The target is a CENP-V/GFA domain-containing protein from Elsinoaceae.

Target sequence: MSDTQSSDETVTGSCLCKAVTYKATGTPMIKTICHCYNCRKASGGPMQGSSVYLKQQVAITGDSALKTYSDPATDSATPFNRLFCTGCGSQMFGWSPLAERMMGQQILAVNTGTLDREFVNAWTPTNEQYCETKGCWVPRLVGEEGMGRFKRSMMGDKAE

Starting minibinder sequence: GREKRIAYLFREIKNLAKHLKEEVDDPDQELTPSLAVRMYMLKQKHKNFAKIFEGVEGEEYDELYDFMKDVIKRMKKFLKRVARKAQ

A model of the two together, with the target as the first chain:
Amino acid sequence: MSDTQSSDETVTGSCLCKAVTYKATGTPMIKTICHCYNCRKASGGPMQGSSVYLKQQVAITGDSALKTYSDPATDSATPFNRLFCTGCGSQMFGWSPLAERMMGQQILAVNTGTLDREFVNAWTPTNEQYCETKGCWVPRLVGEEGMGRFKRSMMGDKAE
Amino acid sequence: GREKRIAYLFREIKNLAKHLKEEVDDPDQELTPSLAVRMYMLKQKHKNFAKIFEGVEGEEYDELYDFMKDVIKRMKKFLKRVARKAQ
């Protein structure tokens, strides 16, 4: 089956109060679930899903309502920047200066829960990270062979 | 600090290259979205190697760079093999 997504595909999303909206065009680099404790604390959920885009694929409106929390507690000892709406608290985006340095391009993670209804309901991850800290009551979310499940980062050991 | 960051980057990139080599050398390996993105990541990190390890010297860094180059060659062979199977 084709793994090529339409480059014309557009998805939209917003924070809870709609002060921040965005439009993402084209195929994300990665669609991933992260089970690390930081993502769980930041989202307030058992995990955090995100679509990782080149920053130019994402057009943000109302970005004056966004604030950054620079999360210092990372494996790389460099901050992960988490953007949230000051009006309603929605965790919207994330990015890493280190990741951008390594990849040579600007990258933005768009949190899956912020996608508008029609897009969030069709969203499917291809990668599942930090599975070693996945809650035991959460089933495997990326289930088929050839899909990426990792004990920690995507650069490391695979999970069962 | 800087030394902790460099040690982390070296280990993670080495692990990525090692895992990719094992996967692309497997004749039964299919091209999946997860594999494709990780192959892209290795190419970009190889391209940006000097920037990533700016100001750092040592035999182990030269060896990692050469290892990544070898894995990238293997990735190209893998892609040709997958393309032939799809015909």

Every structure and every effect on binding described here comes from computational prediction, and none has been measured.

The first design puts histidine in place of Leu9 and lysine in place of Leu16, both on the binder's first helix. Leu9 rests against the target's Leu98 and Met102, while Leu16 lies against the target's Met155 and shares a backbone hydrogen bond with it. For this pair, the predicted binding verdict is strongly unfavorable. No reliable bound arrangement emerges, and the starting design remains the baseline. Polar or charged groups probably suit these greasy surfaces poorly, though either mutation could be responsible.

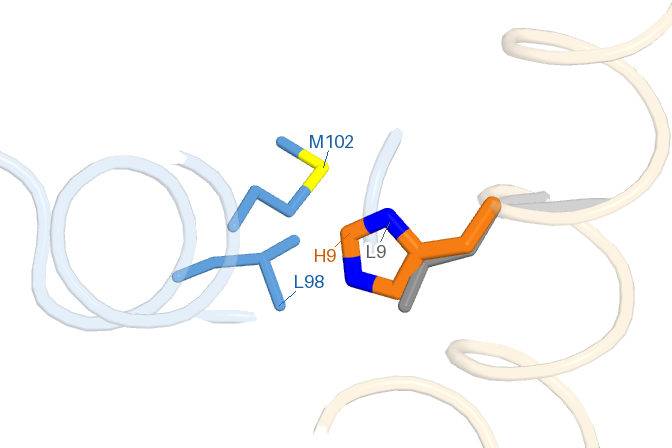
Histidine in place of Leu9, overlaid on the baseline pose near the target's Leu98 and Met102, with the old side chain gray, the new one orange and target residues blue. These views use one predicted model apiece and draw its polar contacts as dashes; the text follows the consensus of the predictions, so the two can differ.

Next comes glutamine in place of Glu12, a first-helix residue that hydrogen bonds to the target's Ser153 and leans on Met155. With this mutation, the complex is predicted to be about as stable as before. Glutamine keeps both interactions, which suggests that the negative charge is dispensable here. The baseline is unchanged.

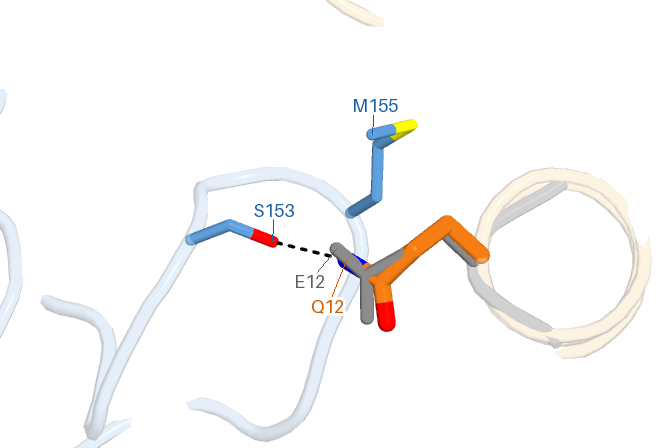
Glutamine in place of Glu12, beside the target's Ser153 and Met155.

The same substitution further along the helix gives glutamine in place of Glu23, which forms a salt bridge with the target's Lys158. For this variant, the predicted affinity declines sharply. The binder can no longer be placed with confidence, and the mutation is dropped. Glutamine has nearly the shape of glutamate but no charge, so the attraction to Lys158 is the likely missing ingredient.

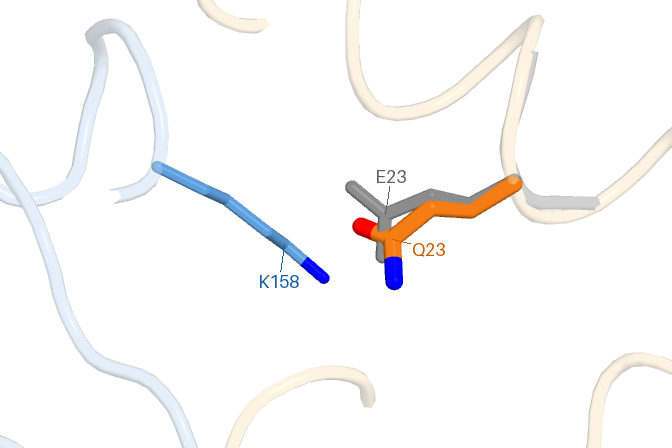
Glutamine in place of Glu23, overlaid on the baseline pose near the target's Lys158.

Another design combines valine in place of Lys4, which touches the target's Ala77, with lysine in place of Leu16, the neighbor of the target's Met155. Against the target, it is predicted to perform far worse than the baseline. It has no dependable pose and is set aside. Both designs carrying Lys16 fare badly, which casts suspicion on a charge beside Met155, although that mutation is never tested alone.

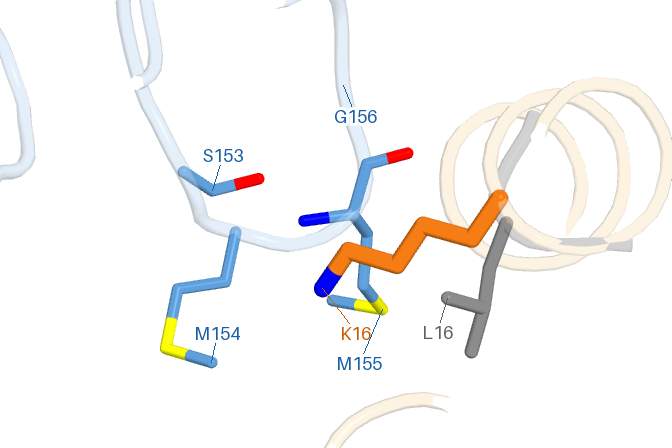
Lysine in place of Leu16, overlaid on the baseline pose beside target residues Ser153 to Gly156.

Now leucine goes in place of Glu12, the partner of the target's Ser153 and Met155, and proline in place of Tyr40. This second-helix tyrosine lies against the target's Met29 and Met103 and hydrogen bonds to Gln105. The computed verdict on binding is heavily unfavorable. The complex is too uncertain to read contacts from, and the baseline stands. Leucine's side chain cannot hydrogen bond to Ser153, and proline tends to disrupt a helix, so both are plausible causes.

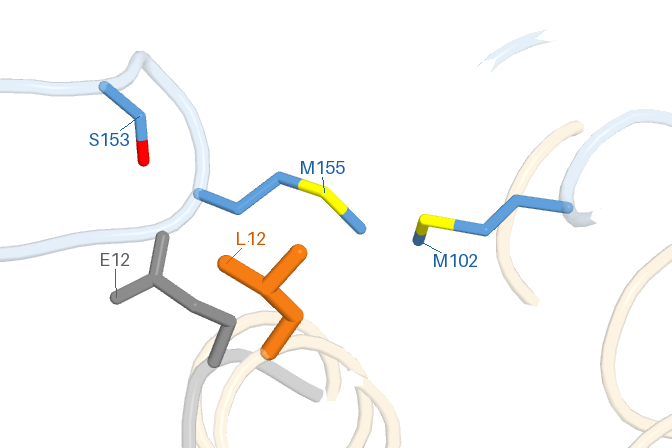
Leucine in place of Glu12, with the target's Met102, Ser153 and Met155.

The following design has leucine in place of His19, valine in place of Pro33, glutamine in place of Met41 and histidine in place of Asn48. His19, on the first helix, touches the target's Gly156 and hydrogen bonds to Asp157. On the second helix, Pro33 meets the target's Thr126, Met41 nestles against Met103 and Met155, and Asn48 hydrogen bonds to the backbone of Met102. With these mutations, the complex is expected to be much less stable. No convincing pose is found, and none of them is kept. Lost hydrogen bonds or a polar glutamine among methionines could be at fault, but the effects cannot be separated.

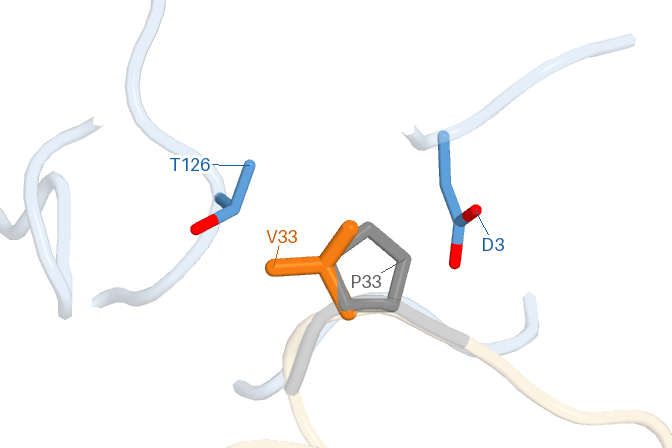
Valine in place of Pro33, overlaid on the baseline pose with the target's Asp3 and Thr126.

The next pair is methionine in place of Arg5, which lies against the target's Thr78 and Leu98, and aspartate in place of Glu23, the partner of the target's Lys158. The predicted affinity improves greatly, and this design becomes the baseline. Met5 covers the same target residues, Asp23 keeps the salt bridge, and the binder's Ile52 gains a backbone hydrogen bond to the target's Arg101. Methionine may suit Leu98 better than a charged arginine does, and the shorter acid may hold Lys158 well, but neither can take sole credit.

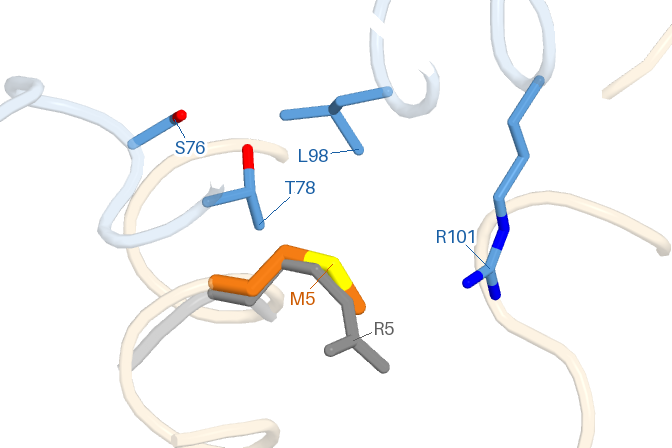
Methionine in place of Arg5, among the target's Ser76, Thr78, Leu98 and Arg101.

Near the start of the second helix, asparagine goes in place of Ser34, which hydrogen bonds to the target's Asn127. This variant is predicted to perform worse than the baseline and is not adopted. Asn34 keeps that bond and reaches the target's Gly148 and Phe150, while the binder's Arg38 loses its hydrogen bond to the backbone of the target's Met154. The larger side chain may unsettle its neighbors, though the contacts give no clear explanation.

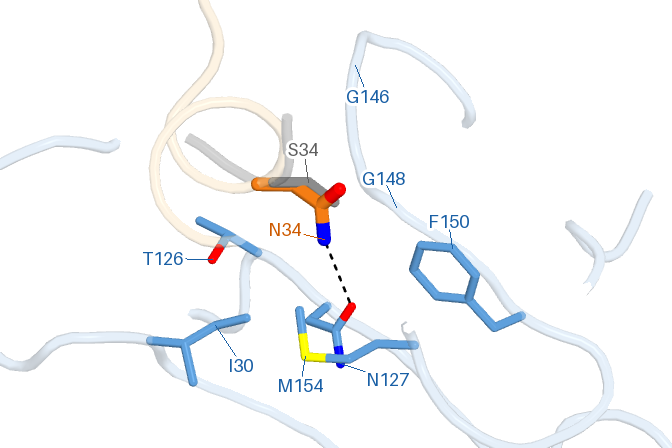
Asparagine in place of Ser34, with target residues including Asn127, Gly148, Phe150 and Met154.

Back on the first helix, a design puts asparagine in place of Met5, which covers the target's Thr78 and Leu98, and serine in place of His19, which hydrogen bonds to the target's Gly156 and Asp157. The predicted verdict is very unfavorable, so the baseline holds. Asn5 hydrogen bonds to Thr78 and the backbone of Ser76 but leaves Leu98. Ser19 gives up the histidine's bonds and only grazes Lys158. The new polar contacts apparently fail to repay what these shorter side chains surrender.

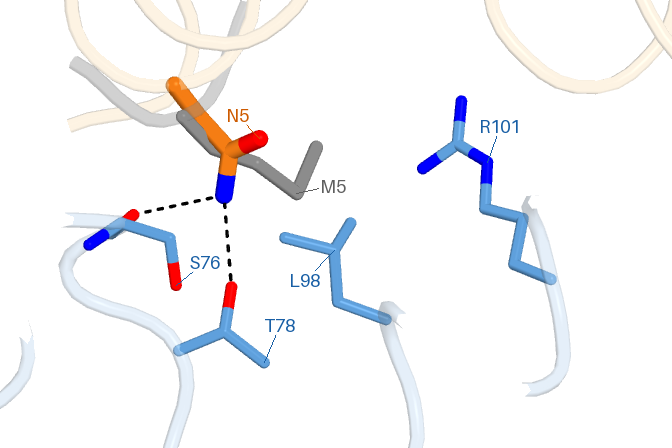
Asparagine in place of Met5, near the target's Ser76, Thr78, Leu98 and Arg101.

Then comes serine in place of Asn15, a first-helix residue that only brushes the target's Met155. With this mutation alone, the modelled complex is less stable, and the baseline is retained. Ser15 actually gains a hydrogen bond to the backbone of Met155, so the contacts do not account for the decline. An added hydrogen bond is no guarantee of a better design.

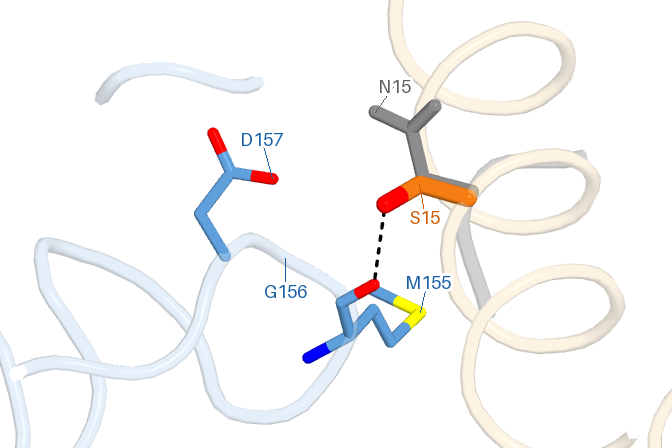
Serine in place of Asn15, beside the target's Met155, Gly156 and Asp157.

On the second helix, phenylalanine goes in place of Lys45, which lies against the target's Met102 and Met155. The predicted affinity improves, making this the new baseline. Phe45 keeps those neighbors and adds Met103, and the binder's Ile13 now reaches Met102. Methionine's flexible, sulfur-containing side chain packs well against aromatic rings, so this cluster probably accommodates phenylalanine more readily than a charged lysine.

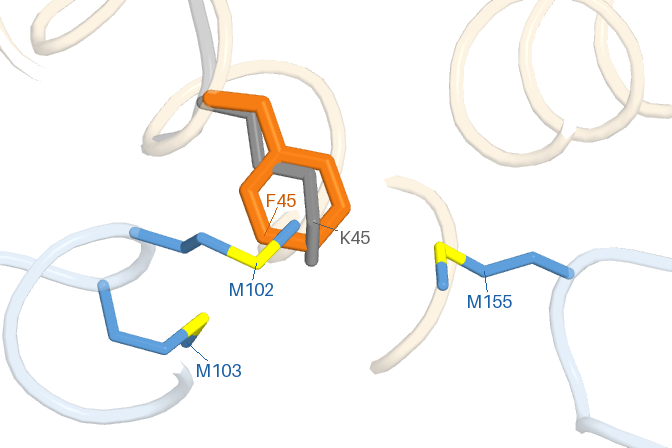
Phenylalanine in place of Lys45, among the target's Met102, Met103 and Met155.

Earlier in that helix, alanine goes in place of Val37, which sits against the target's Met29 and Ile30. The variant is expected to perform on par with the baseline, which keeps its valine. Ala37 makes only glancing contact with Met29, Ile30 and Met154, suggesting that close packing here contributes little.

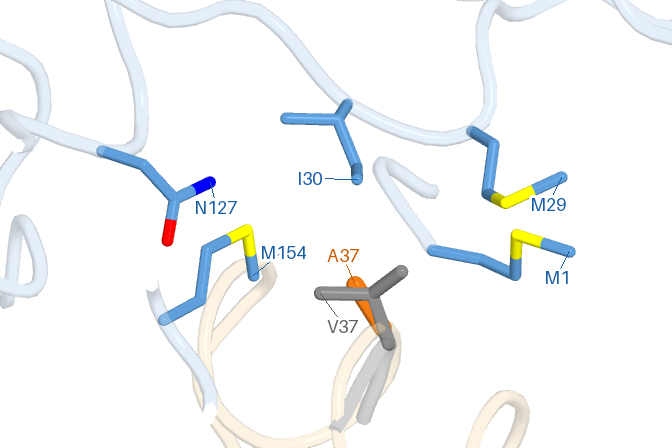
Alanine in place of Val37, with target residues including Met29, Ile30 and Met154.

A broader design has serine in place of Asn15, asparagine in place of both His19 and Ser34, and arginine in place of Phe49. In the baseline, Asn15 skims the target's Met155, His19 touches Gly156 and bonds to Asp157, Ser34 bonds to Asn127, and Phe49, on the second helix, has no lasting target contact. The predicted verdict is favorable, and the whole set enters the baseline. Ser15, Asn19 and Asn34 hydrogen bond to the target's backbone at Met155, Gly156 and Thr126, respectively. Asn34 also keeps its bond to Asn127, while Arg49 makes no steady contact. Ser15 and Asn34 each did worse alone in an earlier baseline, so the gain may come from the other mutations or from the combination.

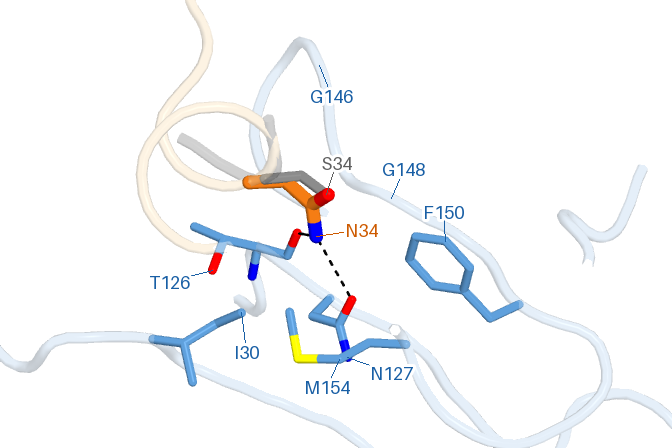
Asparagine in place of Ser34, with target residues including Thr126, Asn127 and Gly148.

Next is histidine in place of Tyr40, whose ring lies against the target's Met29 and Met103 and which hydrogen bonds to Gln105. The complex is predicted to be about as stable as before, and the baseline keeps tyrosine. His40 has only faint contact with Met103 and Gln105, so the tyrosine's interactions appear dispensable. The earlier result with Pro40 may therefore reflect helix disruption or the accompanying Leu12.

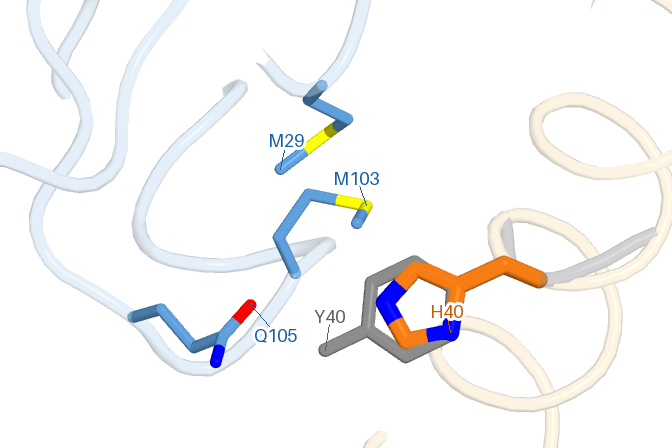
Histidine in place of Tyr40, near the target's Met29, Met103 and Gln105.

Another design puts phenylalanine in place of both Asn34, which hydrogen bonds to the target's Thr126 and Asn127, and Val37, which touches the target's Met29 and Ile30. The predicted affinity declines, and neither mutation is kept. The rings spread over the target's Met29, Ile30, Phe150 and Met154, but the hydrogen bonds at position 34 vanish. The binder's Tyr8, Thr32 and Arg38 also lose their packing on the target's Leu98, Gly146 and Phe150, respectively. The added bulk may shift the binder out of its fit.

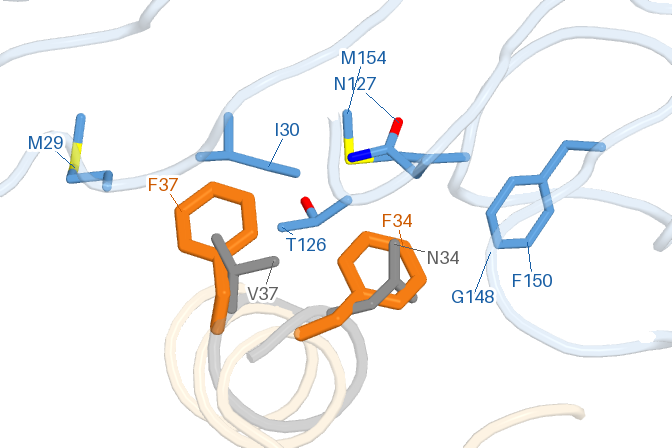
Phenylalanine in place of Asn34 and Val37, with target residues including Met29, Ile30, Asn127, Phe150 and Met154.

The best design overall carries Met5, Ser15, Asn19, Asp23, Asn34, Phe45 and Arg49. Its interface is modelled with confidence, and it is predicted to bind far better than the starting design.

Final sequence: GREKMIAYLFREIKSLAKNLKEDVDDPDQELTPNLAVRMYMLKQFHKNRAKIFEGVEGEEYDELYDFMKDVIKRMKKFLKRVARKAQ

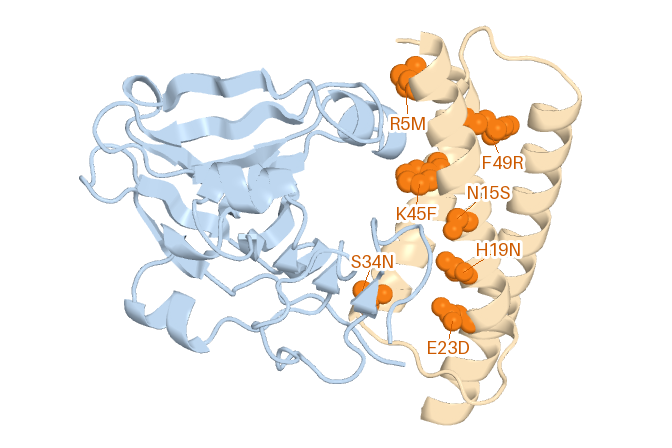
The final complex, with the target pale blue, the binder pale orange and the side chains that differ from the start as orange spheres.

The predictions favor a binder that covers the target's Leu98, Met102, Met103 and Met155 with hydrophobic side chains. In the final design these include Met5, Leu9, Ile13, Leu16, Met41 and Phe45, with the most direct evidence for the aromatic ring at binder position 45. They also favor an acid at position 23, facing the target's Lys158. Polar residues at binder positions 12, 15, 19, 34 and 48 supply hydrogen bonds, often to the target's backbone, though Ser15 and Asn34 are favored only in combination with other mutations. Position 12 tolerates a neutral amide, and positions 37 and 40 tolerate smaller side chains.

The clearest thing to avoid is removing the charge at position 23. On evidence from combined mutations, the predictions also disfavor polar or charged replacements for the binder's Met5, Leu9, Leu16 and Met41, proline at position 40, and bulky rings at positions 34 and 37 together.